User: The target is a bacterial signal transduction histidine kinase dimerisation/phosphoacceptor domain-containing protein.

Target sequence: MARSFSVEDLLARRPMDESPERHALFHRLNNQLGIILAHAELLEAKVPDAMNRARAGQIVASALEAMTTAKEIRRATDSPAQSQ

Starting minibinder: SVEKVEAAIDAALAILAQSSTPEIVKGLKKLKDAKAMFQESGGNVPSAVYVLTIGARFAKKFLKEDPGHEKAKEVLAILEKLLEEYEKQLN

Backbone model:
Amino acid sequence: MARSFSVEDLLARRPMDESPERHALFHRLNNQLGIILAHAELLEAKVPDAMNRARAGQIVASALEAMTTAKEIRRATDSPAQSQ
Amino acid sequence: SVEKVEAAIDAALAILAQSSTPEIVKGLKKLKDAKAMFQESGGNVPSAVYVLTIGARFAKKFLKEDPGHEKAKEVLAILEKLLEEYEKQLN
């Protein structure tokens, strides 16, 4: 079916249904992590207690790491020739 | 607006770049990274709150070192006003 070398053949190398679904999940995950990050940064800036401020800082660090991991997952799935 | 946030953050970056204090140097890098996240998000509310909170925090630290820096006072006021506006929109 996708044997002709057209622009549509290059696009068909990736399953269309799975690609839009993966991009939607990636956007949703990033939005959720962004909300977590914003609240944690606000807590770190406002909380006077040193212990709870440090906990907010750990949440910030973990949220940033999760966003990095999410980008790595997207790149791995957006380059199927490398993961195959 | 996205343009107002970017302009305020760029002004903060220029101010923070004037200091060699290790804490402010680290804040400069954190602010640069947060600006990139804000731009990648298309300027969404959570990223705006994130970058503005960092900008205001380190502008305040800069002003503790140089309390007479009039431009830094102006930039901090802009950052705090924008942060107040965006924080109301944060879920």

All structures and binding effects here come from computation, not measurement.

What is your best estimate: does the binder replacement T53I strengthen, weaken or preserve binding?

Reply: It weakens it, by this estimate. Like Thr53, isoleucine rests against the target's Glu41 and Leu42, but its binder neighbour Ile54 loses contact with Glu41. The extra bulk may disturb how the binder's third helix sits.

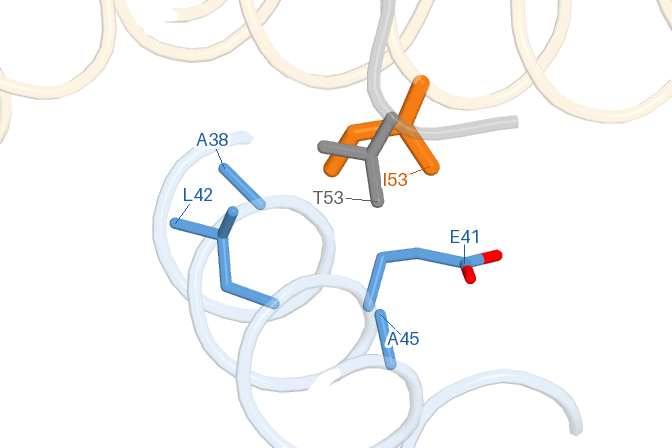
T53I near target Glu41 and Leu42, with the old side chain gray, the new one orange and target residues blue. The close-ups each come from a single predicted structure, whose polar contacts are dashed; the text goes by what most predictions agree on, which may be fewer bonds.

User: Relative to the incumbent, still the starting design, would L28K be expected to raise or lower binding?

Reply: Neither; it likely leaves binding unchanged. Position 28, in the binder's second helix, makes no lasting target contact as leucine or lysine. Leu28 stays.

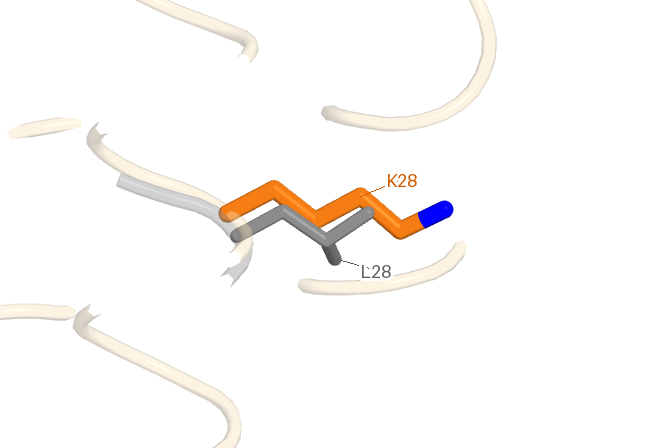
L28K, with no target residue near enough to draw.

User: For K30M, which way does predicted binding move?

Reply: Downward. Methionine cannot keep Lys30's salt bridge to target Glu41 and finds no steady partner instead. Binder Thr53 also loses its packing against target Leu42.

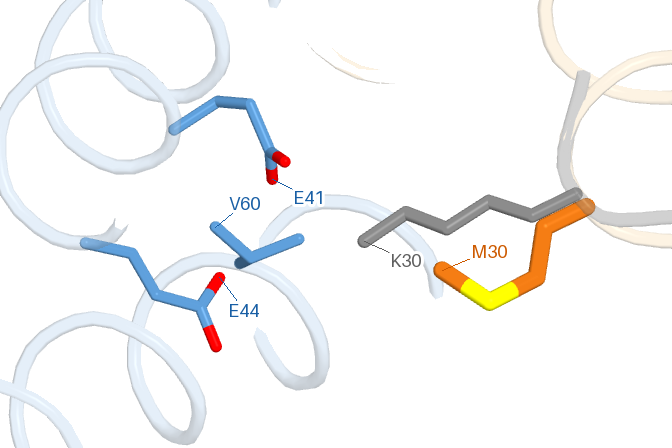
K30M with target Glu41, Glu44 and Val60.

User: Claim: the L90A mutant is predicted to bind better than the incumbent. Agree or disagree?

Reply: Disagree; it is predicted to bind far worse. Leu90, in the binder's fourth helix, nestles against target Ala38 and His39. With alanine, no reliable bound arrangement emerges, perhaps because a methyl group cannot fill the same space.

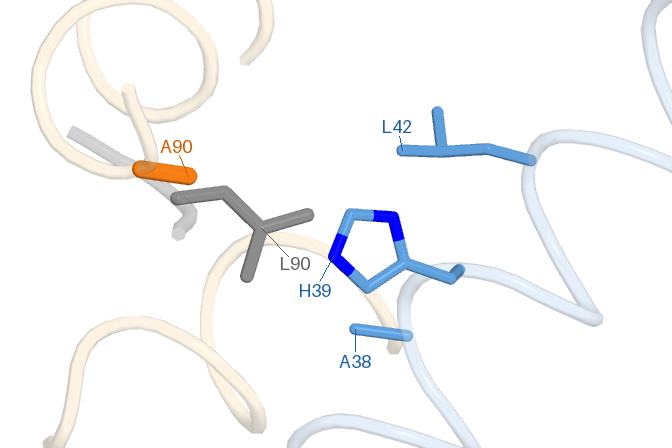
L90A overlaid on the incumbent's pose, with target Ala38, His39 and Leu42.

User: Is R57N predicted to strengthen or weaken binding?

Reply: Neither; predicted binding stays about the same. Asparagine gives up Arg57's salt bridges to target Glu41 and Glu44, so these appear dispensable here, possibly because exposed charges are nearly as well satisfied by water. The incumbent keeps Arg57.

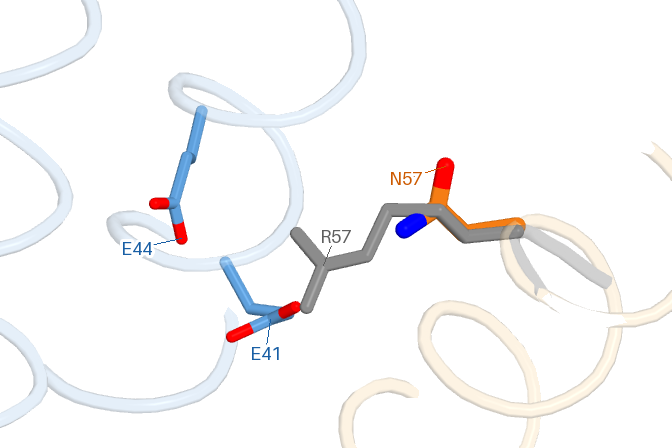
R57N with target Glu41 and Glu44.

User: By your estimate, does L90S strengthen, weaken or preserve binding?

Reply: It weakens it greatly, by this estimate. Small, polar serine offers little of the hydrophobic surface that leucine presents to target Ala38 and His39, which may be why this mutant cannot be placed with confidence.

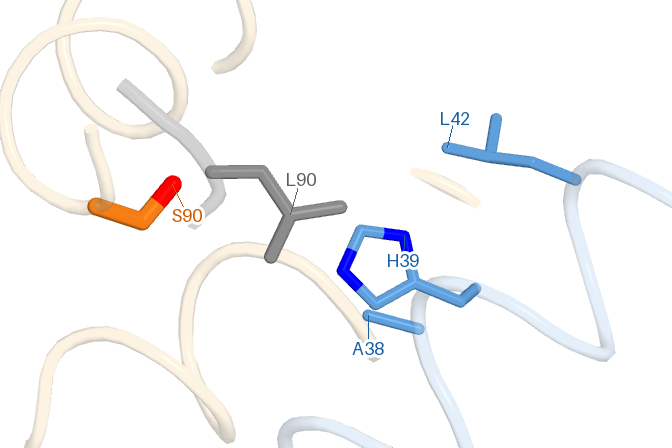
L90S with target Ala38, His39 and Leu42.

User: Would L90H be expected to raise or lower binding relative to the incumbent?

Reply: Lower it sharply, most likely. Leucine's fit against target Ala38 and His39 gives way to an uncertain binding mode. Histidine is sizeable but flat and polar, suggesting that bulk alone is not enough.

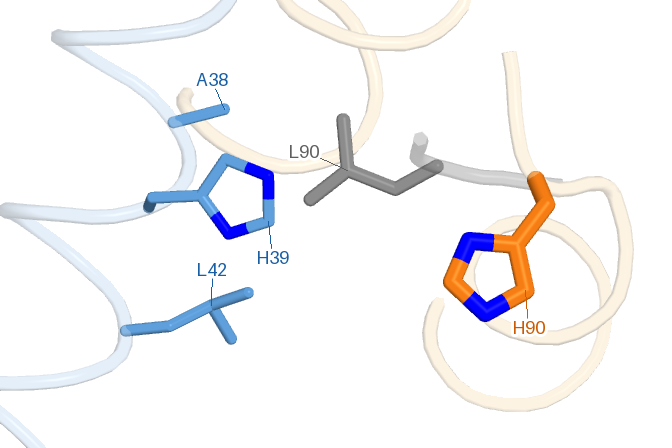
L90H overlaid on the incumbent's pose, with target Ala38, His39 and Leu42.

User: For P46I, indicate the direction of any predicted change in binding.

Reply: Steeply downward, in the prediction. Pro46, in the binder's third helix, lies against target Gly34 and Ile35, whereas the mutant has no dependable placement. Isoleucine branches close to the backbone and may fit poorly where glycine lets the helices approach closely.

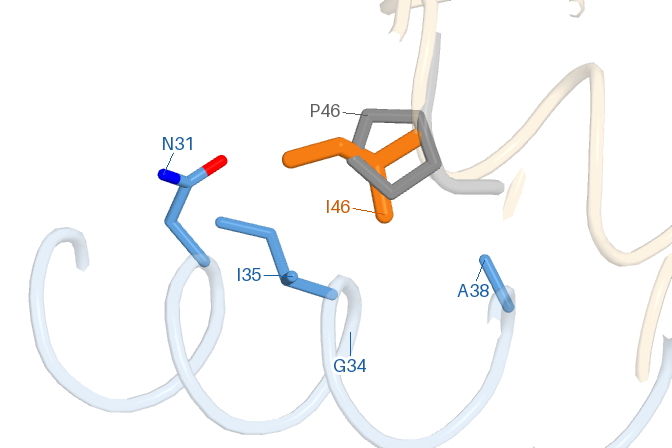
P46I with target Asn31, Gly34, Ile35 and Ala38.

User: Claim: P46Q gives better predicted binding than the incumbent. Agree or disagree?

Reply: Agree, it is predicted to bind better, and it becomes the incumbent. Gln46 touches the same target residues as proline, Gly34 and Ile35, so those contacts alone do not explain the gain. Its flexible chain and polar tip may suit this spot better than proline's ring or isoleucine's branch.

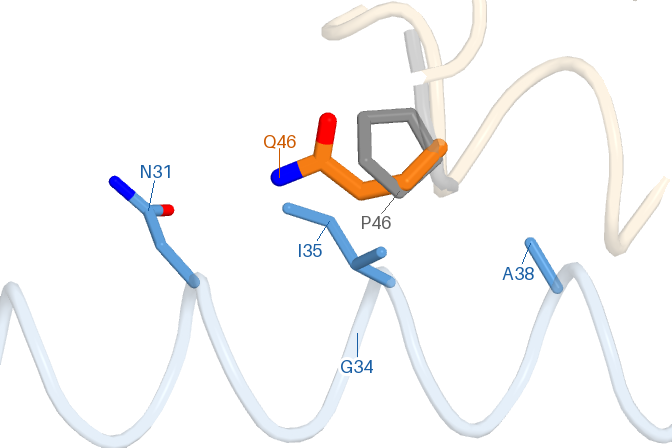
P46Q with target Asn31, Gly34, Ile35 and Ala38.

User: Is adding Y50R predicted to strengthen or weaken binding?

Reply: It is predicted to strengthen it, and is carried forward with Gln46. Arg50 preserves tyrosine's packing against target Leu37 and Glu41 while adding a salt bridge to Glu41. Its hydrocarbon stem and positive tip plausibly match this mixed hydrophobic and acidic patch. Elsewhere, target Glu44 gains a salt bridge from binder Lys30 and packing from binder Arg57, while binder Glu40 loses its bridge to target Lys71.

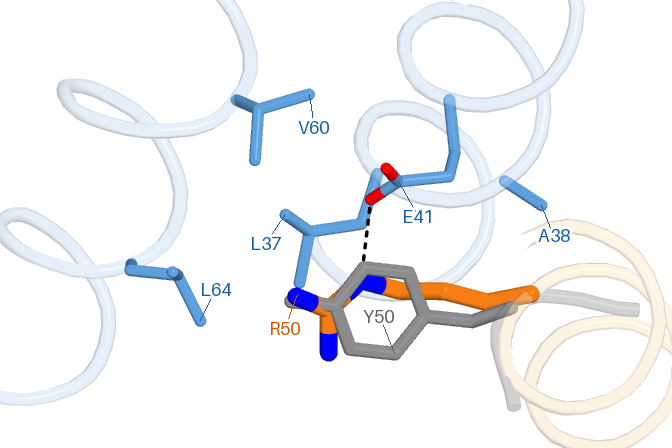
Y50R with target Leu37, Ala38 and Glu41.

User: What is your estimate for R50K: stronger, weaker or preserved binding?

Reply: Much weaker than the new incumbent, by this estimate. Lysine keeps the charge, yet no trustworthy complex results. Arginine's reach and broad, flat tip may be what lets it cover target Leu37 while pairing with Glu41. Uncharged tyrosine also packs there, so shape seems to matter.

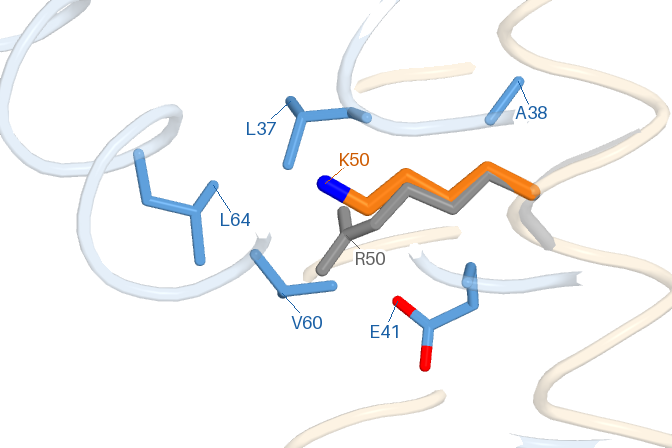
R50K overlaid on the incumbent's pose, with target Leu37, Ala38 and Glu41.

User: Against the incumbent, should L83D raise or lower binding?

Reply: Neither; binding likely stays level. Leucine and aspartate both merely graze target Leu42, which may explain why so different a side chain is tolerated. Leu83 is retained.

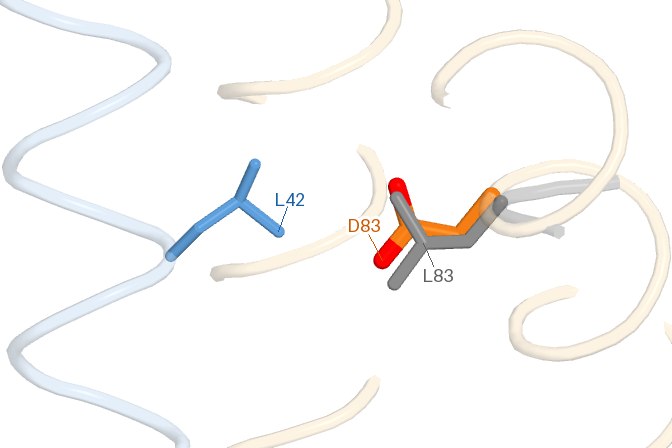
L83D with target Leu42.

User: In which direction, if any, does E87R shift predicted binding?

Reply: Downward: predicted binding deteriorates severely. Binder Glu87 leans on target Leu42 and forms a salt bridge with Lys46. The mutant's position on the target is unresolved, plausibly because reversing the charge turns attraction to that lysine into repulsion.

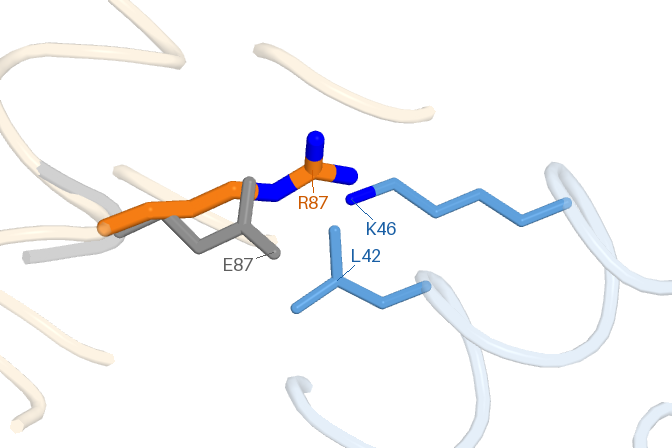
E87R overlaid on the incumbent's pose, with target Leu42 and Lys46.

User: Claim: the T53V mutant is a better predicted binder than the incumbent. Agree or disagree?

Reply: Disagree; it is predicted to be about equal, so Thr53 stays. Valine has nearly threonine's shape and keeps the contacts with target Glu41 and Leu42. Taken with the earlier isoleucine result, this suggests size matters more here than the hydroxyl.

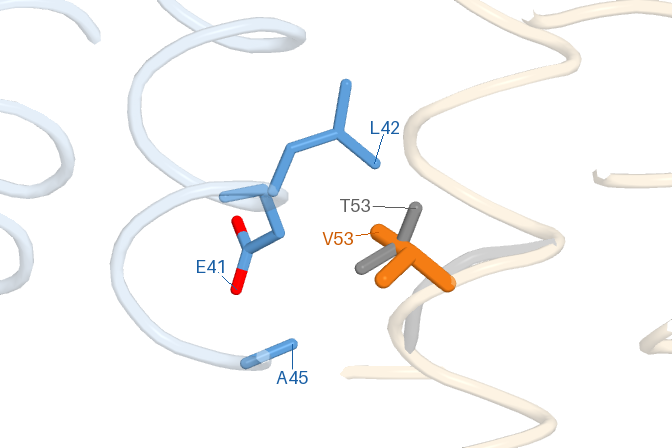
T53V with target Glu41, Leu42 and Ala45.

User: Is L90V predicted to strengthen or weaken binding?

Reply: It is predicted to weaken it. Where leucine sits snugly on target Ala38 and His39, valine only brushes them and Ile35. It is hydrophobic but apparently too short.

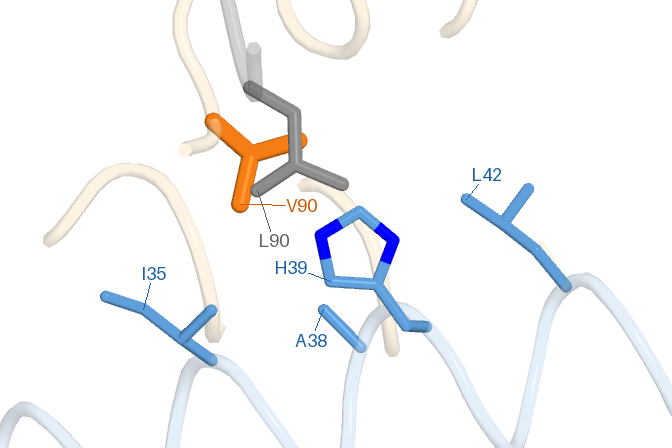
L90V with target Ile35, Ala38, His39 and Leu42.

User: Would you estimate that L90K strengthens, weakens or preserves binding?

Reply: It weakens it drastically, by this estimate, leaving no convincing bound structure. Lysine has the length to reach target Ala38 and His39, but it lacks leucine's branched, nonpolar end, and its charge is probably costly to bury.

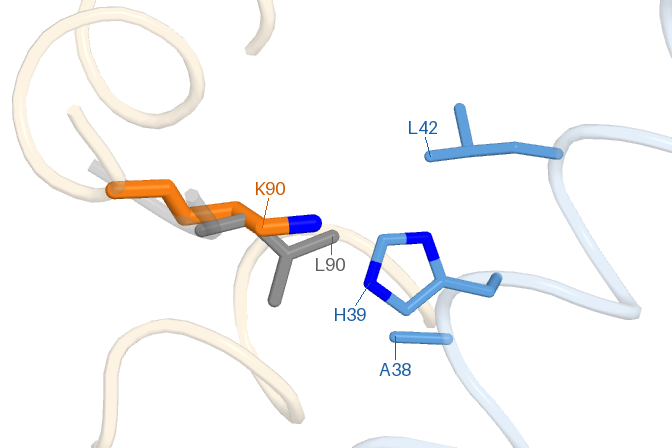
L90K overlaid on the incumbent's pose, with target Ala38, His39 and Leu42.

User: Which design is best overall?

Reply: P46Q+Y50R, which is predicted to bind far better than the start and has a confidently modelled interface. In this complex, binder Gln46 also hydrogen-bonds to target Asn31.

Its sequence: SVEKVEAAIDAALAILAQSSTPEIVKGLKKLKDAKAMFQESGGNVQSAVRVLTIGARFAKKFLKEDPGHEKAKEVLAILEKLLEEYEKQLN

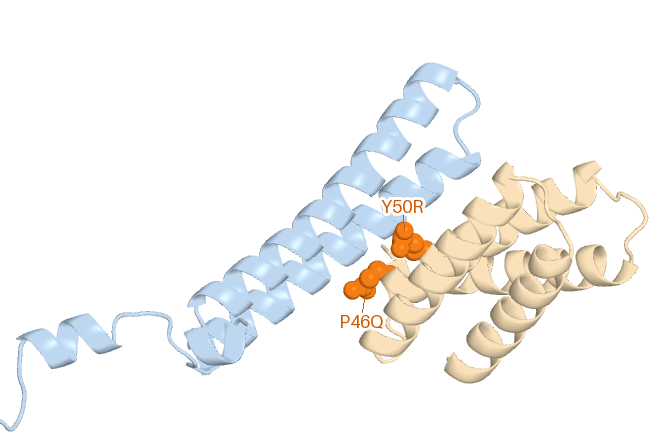
The whole final complex, with the target pale blue, the binder pale orange and the P46Q+Y50R side chains as orange spheres.

User: What does this target want from a binder?

Reply: The predictions favor close packing along the target helix from Gly34 to Leu42, supported by complementary charges. On the binder, that means leucine at 90 against target Ala38 and His39, glutamine at 46 by target Asn31, Gly34 and Ile35, and compact threonine or valine at 53. Binder Arg50 and Lys30 answer target Glu41, while binder Glu87 answers target Lys46. Binder Met37 and Val49 add hydrophobic contact, though no mutant tests them.

The predictions disfavor shorter, polar or charged residues at binder position 90, isoleucine at 46 or 53, lysine at 50, methionine at 30 and charge reversal at 87. Positions 28, 57 and 83 tolerate the replacements tried, without a predicted gain.